Client: The target is a DUF4351 domain-containing protein from Clostridia: MFAIGYKEGKQQGQELVAKTILALKEKMFNGDVPKIMDMMNIPQADRTFYLEEINKLEEKQDKQHKRRQ

The starting nanobody, numbered sequentially, is: QVQLVESGGGLVQAGDSLTLSCAASGRTISEYAMGWFRQHPGKEREFVASITWSGSSTYYADSVKGRFTISRDDVKNMVYLQMNSLKPEDTAVYYCAAGSVGSRKLPPEGVNYWGQGTQVTVSS

Computed backbone of the complex, before any changes:
């Protein structure tokens, strides 16, 4: 089914982009995420989605760090 | 680059209300978490309030909960701090801040841009 395979590929690509932004946040522009998204040419229409995904990833990382300590 | 300019500070009496404004320029604040910090004479900056980029969550220092309200207007590129029931202990320089953090309060190490500050003085 083309529609199902396309949706899974899009989700995997979105997850990779979100993780890339978060990794760059640790290394570039003093963690200025909107500036990182500029440099990655993230379309304006997609930025709300990526801001939400980064928020979720950071919350998970914070909870995992607390539990391991 | 984001420039932040605070205004609305001044001298008031205990029990009064005051509204601080933060005008942002250079870039829209719509993609940043925004916050207010304050610095008492001879002390380090302390967290006062923050609001997520979407406006969905707000956070307050215990010392100001119930008295202060943070809000944002992304169309006007403004952030506000409504301060009610002011106390002499609220006397400080108040700083607007913008940062890139998740759905949590804005820590000072997560601030990308600081304003120059506005003085609030509360007399007894």
């Amino acid at each position: 089914m083309f529609a199902i395979g396309y949706k899974e590929g899009k989700q995997q690509g979105q997850e990779l982009v979100a993780k890339t932004i978060l990794a760059l946040k640790e290394k570039m522009f003093n963690g200025d995420v909107p500036k990182i998204m500029d440099m990655m040419n993230i379309p304006q229409a997609d930025r709300t989605f990526y801001l939400e995904e980064i928020n979720k990833l950071e919350e998970k990382q914070d909870k995992q760090h607390k539990r391991r300590q | 680059q984001v420039q932040l300019v605070e205004s609305g500070g001044g001298l008031v009496q205990a029990g009064d209300s005051l509204t601080l404004s933060c005008a942002a320029s250079g870039r829209t604040i719509s993609e940043y978490a925004m916050g207010w910090f304050r610095q008492h004479p001879g002390k380090e900056r302390e967290f006062v309030a923050s609001i997520t980029w979407s406006g969905s969550s707000t956070y307050y220092a215990d010392s100001v909960k119930g008295r202060f309200t943070i809000s944002r207007d992304d169309v006007k590129n403004m952030v506000y701090l409504q301060m009610n029931s002011l106390k002499p202990e609220d006397t400080a320089v108040y700083y607007c801040a913008a940062g890139s953090v998740g759905s949590r309060k804005l820590p000072p190490e997560g601030v990308n841009y600081w304003g120059q500050g506005t003085q609030v003085t509360v007399s007894s």

Consultant: All structures and outcomes here are computed, not measured, with each edit judged by how a model rates the predicted interface.

Client: What does Y32->F in the binder's CDR1 do?

Consultant: Predicted affinity falls. Y32 lies against target D32 and P34 and hydrogen-bonds to D32. With phenylalanine, the model cannot place the binder reliably. Only the hydroxyl is removed, so that bond probably matters.

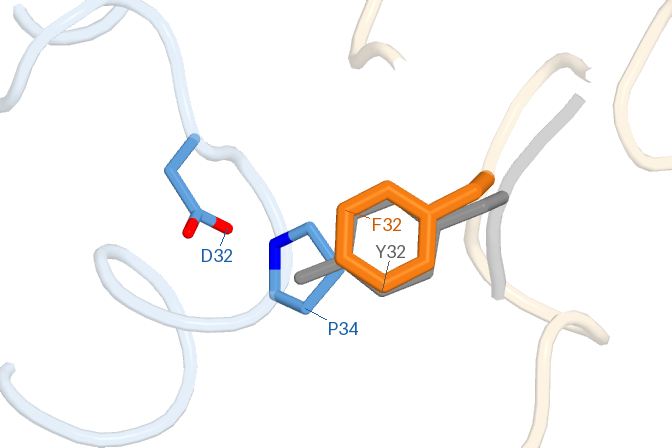
Y32->F beside target D32 and P34, with the old side chain gray, the new one orange and target residues blue. Dashes in these pictures mark polar contacts in a single prediction; a bond that most other predictions lack is treated as absent in the text.

Client: And E31->Q + N112->Q, in CDR1 and CDR3?

Consultant: Predicted affinity holds about steady. Binder Q31 trades glutamate's salt bridge with target R47 for a hydrogen bond and still bonds to Q44. Binder Q112 rests against target G31, giving up asparagine's bond to the N30 backbone. The parent sequence, our best so far, stays unchanged.

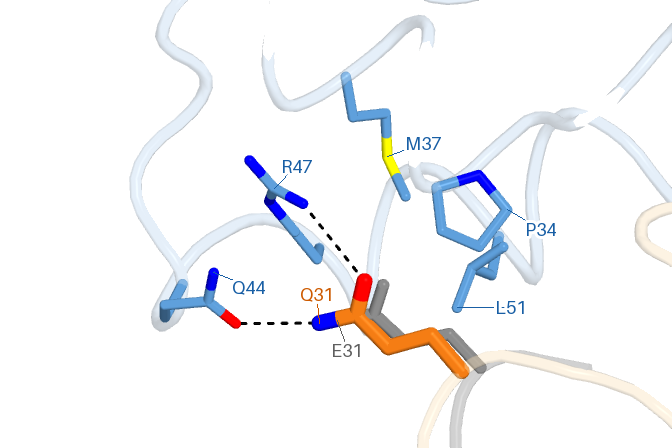
E31->Q among target P34, Q44, R47 and L51.

Client: What about Y32->E + V101->L?

Consultant: This is expected to be a far weaker binder, with no dependable pose. Glutamate replaces the ring with a negative charge near target D32, a plausible clash. V101, in CDR3, only grazes target K25, N55 and E58, and leucine's share of the loss is unknown.

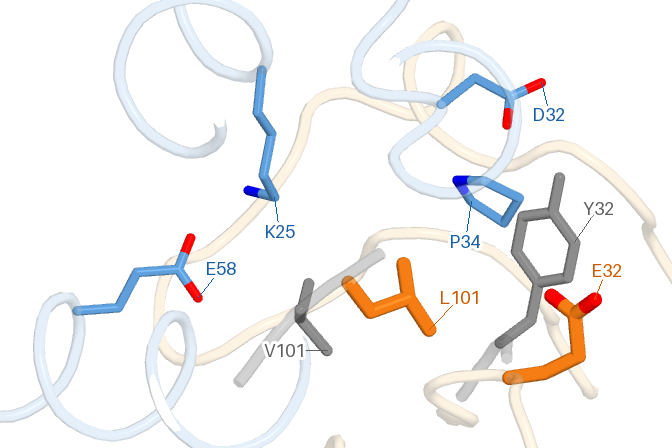
Y32->E + V101->L with target K25, D32, P34 and E58.

Client: How does S103->N in CDR3 fare?

Consultant: Predicted affinity rises. Serine only brushes target N55, whereas the longer asparagine hydrogen-bonds to E59 on the target's helix. That extra reach likely explains the gain. S103->N joins the parent sequence.

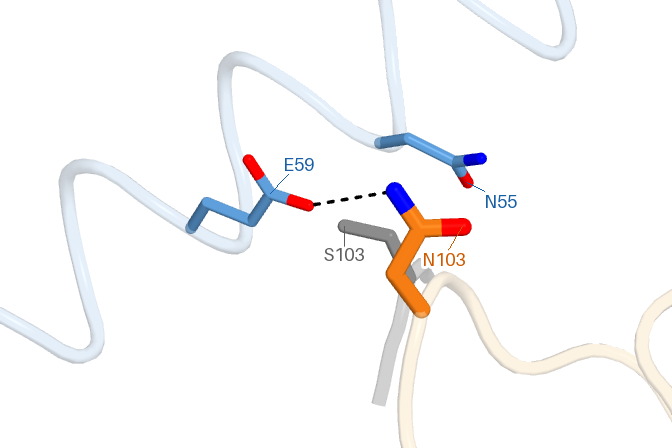
S103->N near target N55 and E59.

Client: What happens with E31->A?

Consultant: Predicted affinity drops sharply. Binder E31 touches target P34, R47 and L51 and forms a salt bridge with R47. Alanine retains only P34. Since the design with glutamine held up, length and hydrogen bonding may matter more than charge.

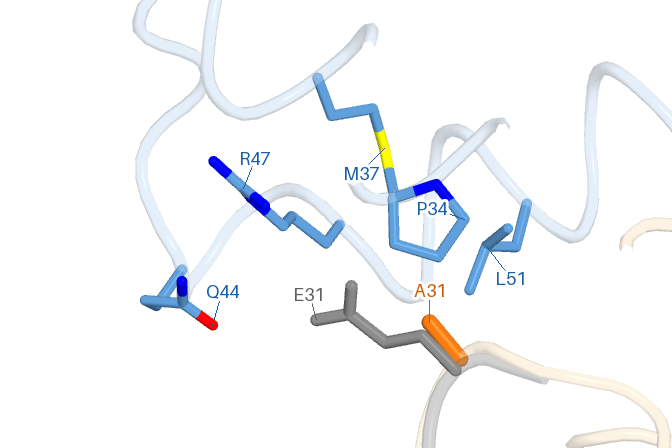
E31->A facing target P34, Q44, R47 and L51.

Client: And N103->R + K105->V, both in CDR3?

Consultant: The design is expected to be a much weaker binder. Binder R103 loses the bond to target E59 and sits near the similarly positive K25. Binder S100 also loses its bonds to target K25 and V33. Position 105 has no lasting contact either way, so charge repulsion at 103 is a plausible but unisolated cause.

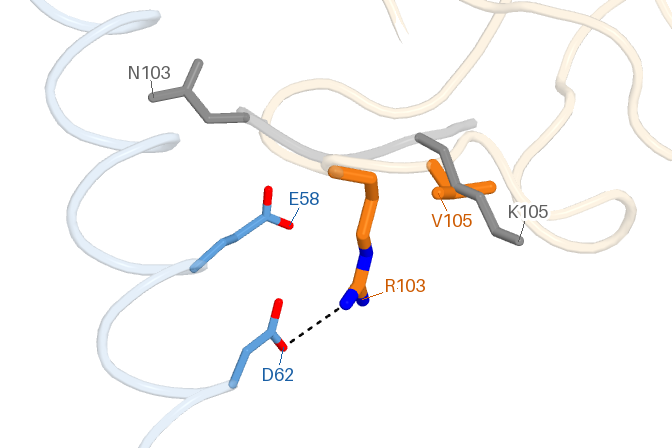
N103->R + K105->V near target E58 and D62, with the old binder laid onto the new pose.

Client: What does W53->S in CDR2 do?

Consultant: Predicted affinity falls steeply. The tryptophan covers target T48, L51 and E52, while serine scarcely reaches L51. Binder E31 and N103 lose contacts too, suggesting that the broad ring both buries this helical surface and steadies the rest of the interface.

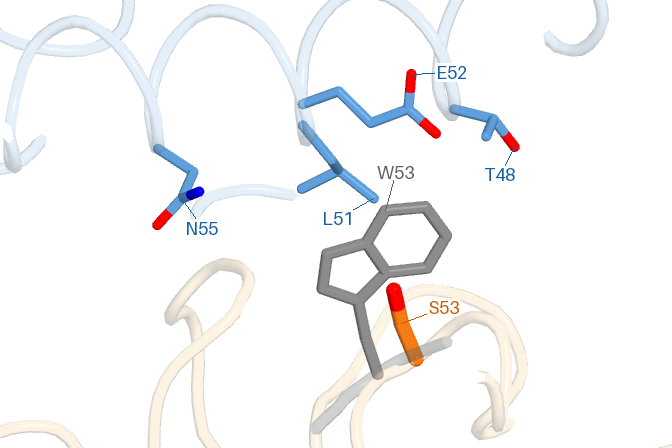
W53->S against target T48, L51, E52 and N55.

Client: How about Y32->F + S100->I?

Consultant: A far weaker binder is expected, and its placement is uncertain. In the parent sequence, CDR3's S100 hydrogen-bonds to the backbone of target G31 and V33, and through its own backbone to K25. Isoleucine is bulkier and has no hydroxyl. It probably adds to the cost already seen for Y32->F.

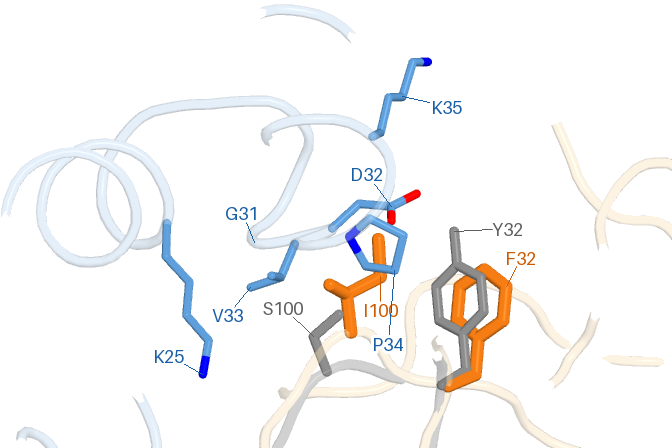
Y32->F + S100->I near target K25, G31, D32, V33 and P34, with the variant laid onto the earlier pose.

Client: And S54->L + G110->E, in CDR2 and CDR3?

Consultant: Predicted affinity is much lower. Neither original residue engages the target consistently. Now L54 meets target T48 and E52, and E110 forms a salt bridge with target K25. Binder W53, however, exchanges T48 for N55. Disturbing it may outweigh the additions, though the contacts do not clearly explain so large a loss.

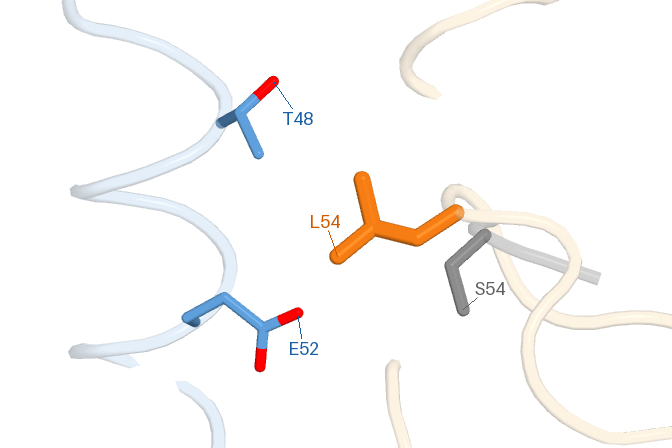
S54->L beside target T48 and E52.

Client: What comes of G102->L + N112->D in CDR3?

Consultant: Predicted affinity plunges, and no trustworthy pose emerges. Binder N112 donates a hydrogen bond to the target's N30 backbone and lies against D32. Aspartate cannot donate that bond and may repel D32. Leucine also adds bulk where glycine skims target N55 and E58, so either edit could be responsible.

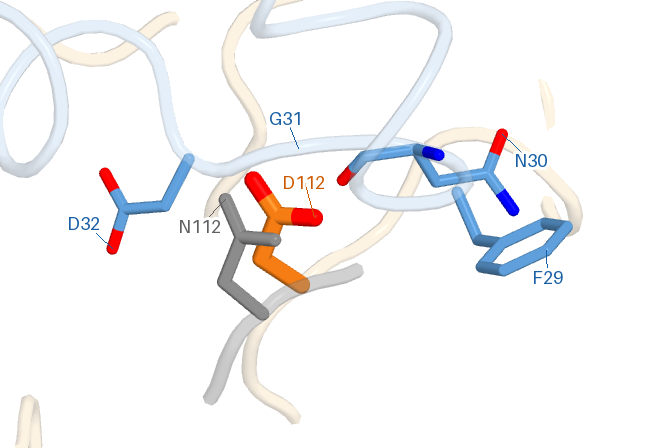
N112->D by target F29, N30, G31 and D32.

Client: What about E31->V + W53->S?

Consultant: This is expected to be a much weaker binder, without a reliable pose. W53->S is costly alone, and valine cannot replace glutamate's salt bridge with target R47. Both original residues touch target L51, so that patch probably loses cover from both sides.

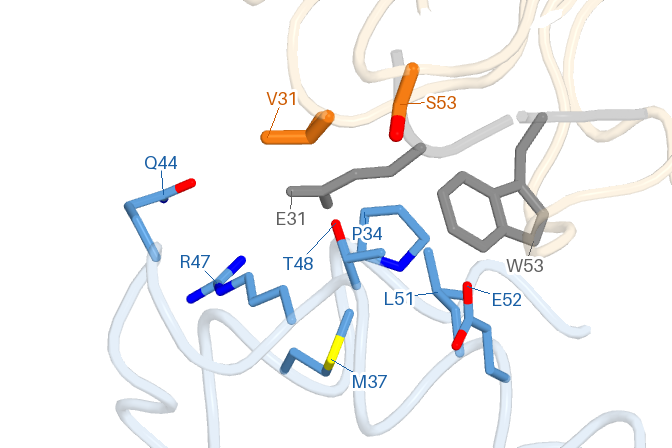
E31->V + W53->S around target P34, R47, T48, L51 and E52.

Client: And A33->N + R104->G, in CDR1 and CDR3?

Consultant: Predicted affinity declines. Binder R104 forms a salt bridge with target D62, though it also lies near the positive K25. Glycine loses that bridge, and neighboring N103 loses its bond to E59, perhaps because the loop loosens. Position 33 stays off the target but could have an indirect effect.

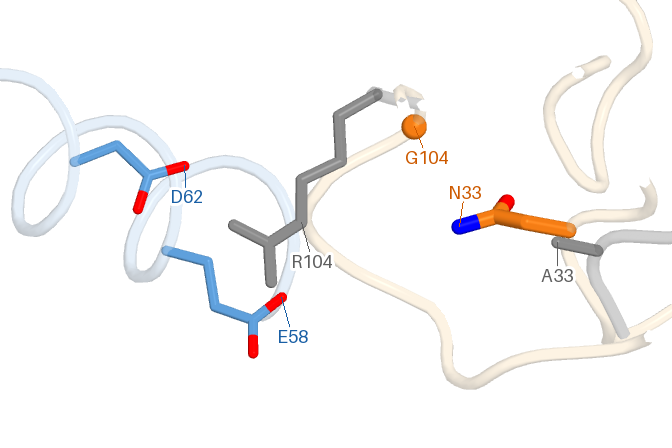
A33->N + R104->G with target E58 and D62.

Client: How does N112->Y + Y113->F in CDR3 do?

Consultant: The prediction is a far weaker binder whose position is unresolved. Both original residues touch target D32, with N112 bonding to the N30 backbone and Y113 to D32 itself. Tyrosine at 112 may crowd this target loop, and phenylalanine lacks the hydroxyl. Their effects cannot be separated.

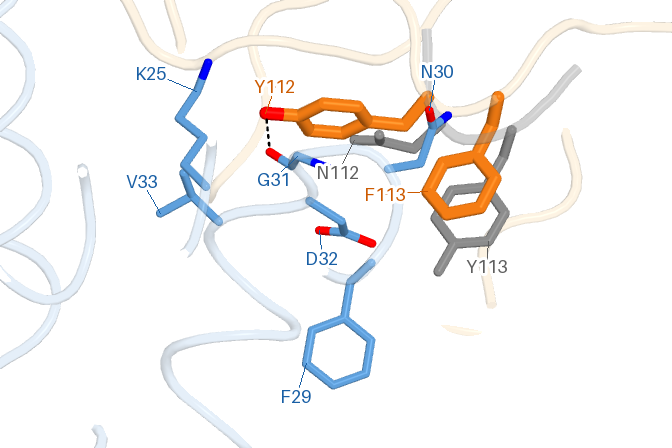
N112->Y + Y113->F near target N30, G31, D32 and V33.

Client: What about E31->Y + G102->L?

Consultant: Predicted affinity falls a long way. Binder Y31 still touches target P34, R47 and L51, but the salt bridge is gone. L102 settles against target I54 and N55, while binder S100 loses its bond to K25. Added nonpolar contact apparently does not make up for the lost polar bonds.

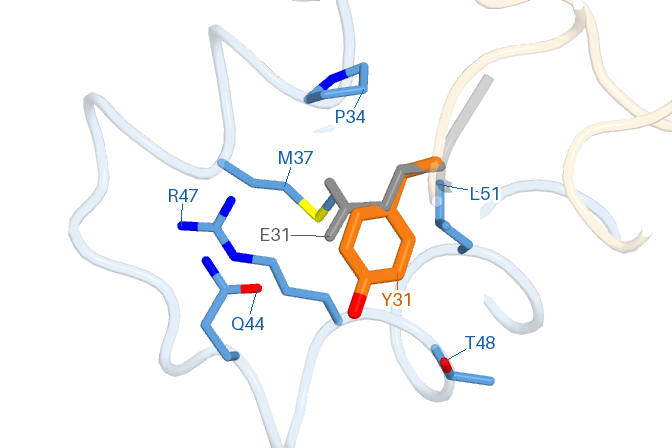
E31->Y among target P34, Q44, R47 and L51.

Client: And Y32->K?

Consultant: It is expected to be a far weaker binder, with no credible pose. Lysine could in principle pair with target D32, but it lacks tyrosine's flat face for P34. Together with the phenylalanine result, this suggests the site needs both ring and hydroxyl.

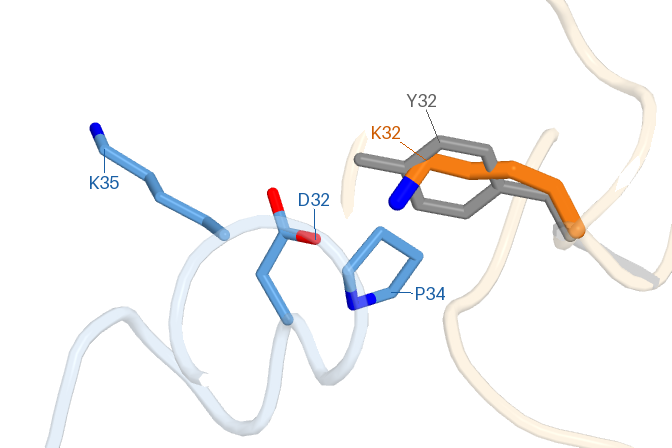
Y32->K near target D32, P34 and K35, with the variant laid onto the earlier pose.

Client: What does E31->D + N112->T do?

Consultant: Predicted affinity drops heavily, and the model settles on no convincing arrangement. Aspartate keeps the charge but may be too short to engage target R47 well. Threonine may likewise miss the target's N30 backbone. Neither is isolated, so reach is only a possible explanation.

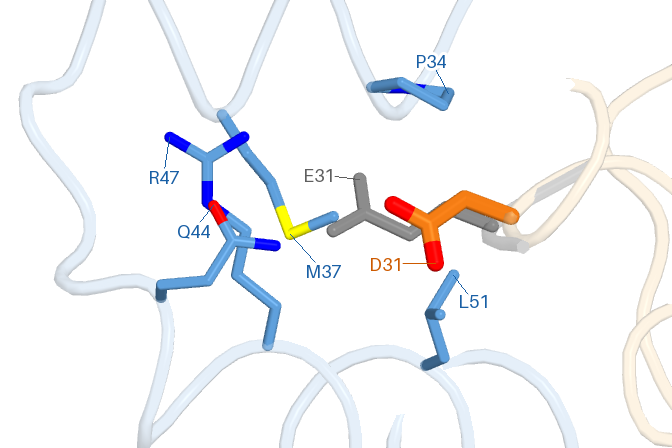
E31->D facing target P34, Q44, R47 and L51.

Client: How about R27->M in CDR1?

Consultant: A weaker binder is expected. R27 forms a salt bridge with target D38, touches P34 and bonds to its backbone. Methionine makes no lasting contact. Those interactions seem worth more than relieving any repulsion between the arginine and target R47.

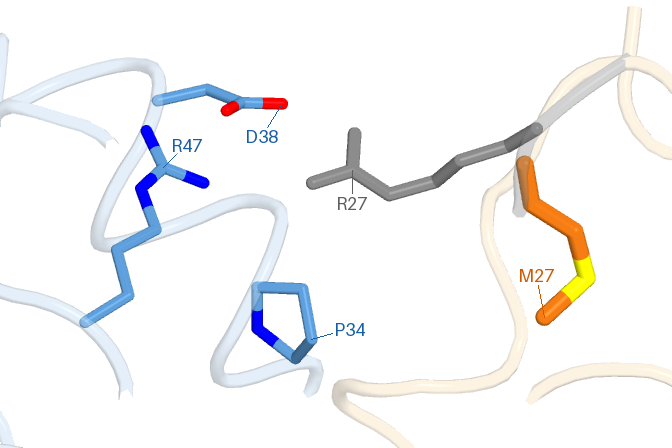
R27->M near target P34, D38 and R47.

Client: And G102->N + Y113->R?

Consultant: This is expected to be a stronger binder. N102 only grazes target N55, and R113 gives up tyrosine's contacts with target D32. Binder N103 loses its bond to E59 but now touches E58 and bonds through its backbone to N55. CDR3 may sit better against the helix, though neither edit can be credited alone. Both enter the parent sequence.

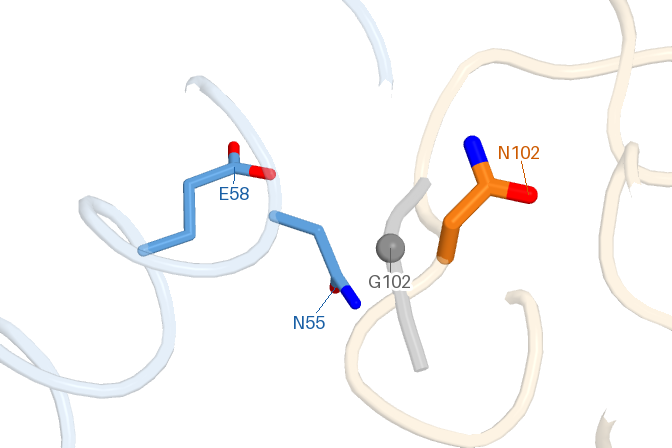
G102->N beside target N55 and E58.

Client: What does S100->I do by itself?

Consultant: Predicted affinity collapses, and the pose becomes unreliable. Isoleucine cannot supply serine's side-chain hydrogen bonding to the target backbone at G31 and V33, and its branching probably crowds the site. This edit is damaging even with binder Y32 intact.

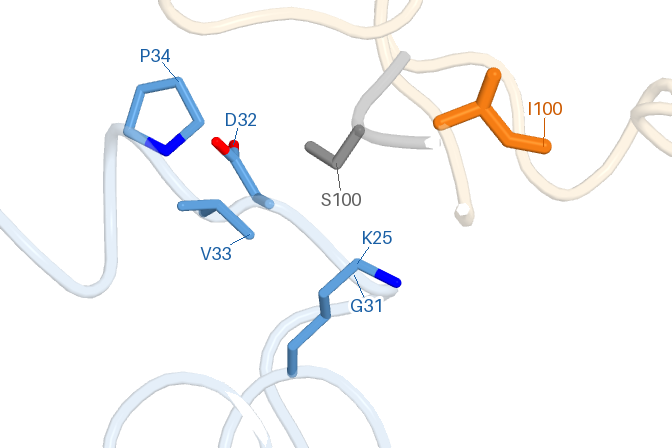
S100->I among target K25, G31, D32, V33 and P34.

Client: Which design is best overall?

Consultant: The one carrying G102->N + S103->N + Y113->R. It has a confidently modelled interface and is expected to be a far stronger binder than the start: QVQLVESGGGLVQAGDSLTLSCAASGRTISEYAMGWFRQHPGKEREFVASITWSGSSTYYADSVKGRFTISRDDVKNMVYLQMNSLKPEDTAVYYCAAGSVNNRKLPPEGVNRWGQGTQVTVSS

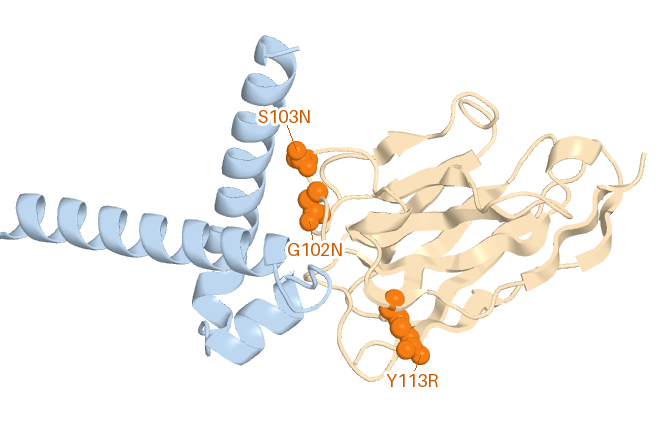
The final complex, with the target pale blue, the binder pale orange and side chains that differ from the start as orange spheres.

Client: So what does this target want from a binder?

Consultant: Around the target's N30 to P34 stretch, the predictions favor tyrosine at binder position 32, offering a ring and a hydroxyl, and a small hydrogen-bonding serine at 100. An amide suits 112, while tyrosine at 113 appears dispensable.

Along the target's helices, they favor binder R27 for D38, a long polar residue at 31 for Q44 and R47, and the broad W53 over T48, L51 and E52. Binder N103 suits the polar, acidic patch, finally touching target E58 and E59 and bonding to N55 and D62. R104 is probably worth keeping.

They disfavor shrinking 31 or 53, replacing Y32, and putting a bulky nonpolar residue at 100. Evidence from paired edits also cautions against leucine at 102, acidic residues beside target D32 and arginine at 103. Extra contacts are not expected to help when they cost the established ones.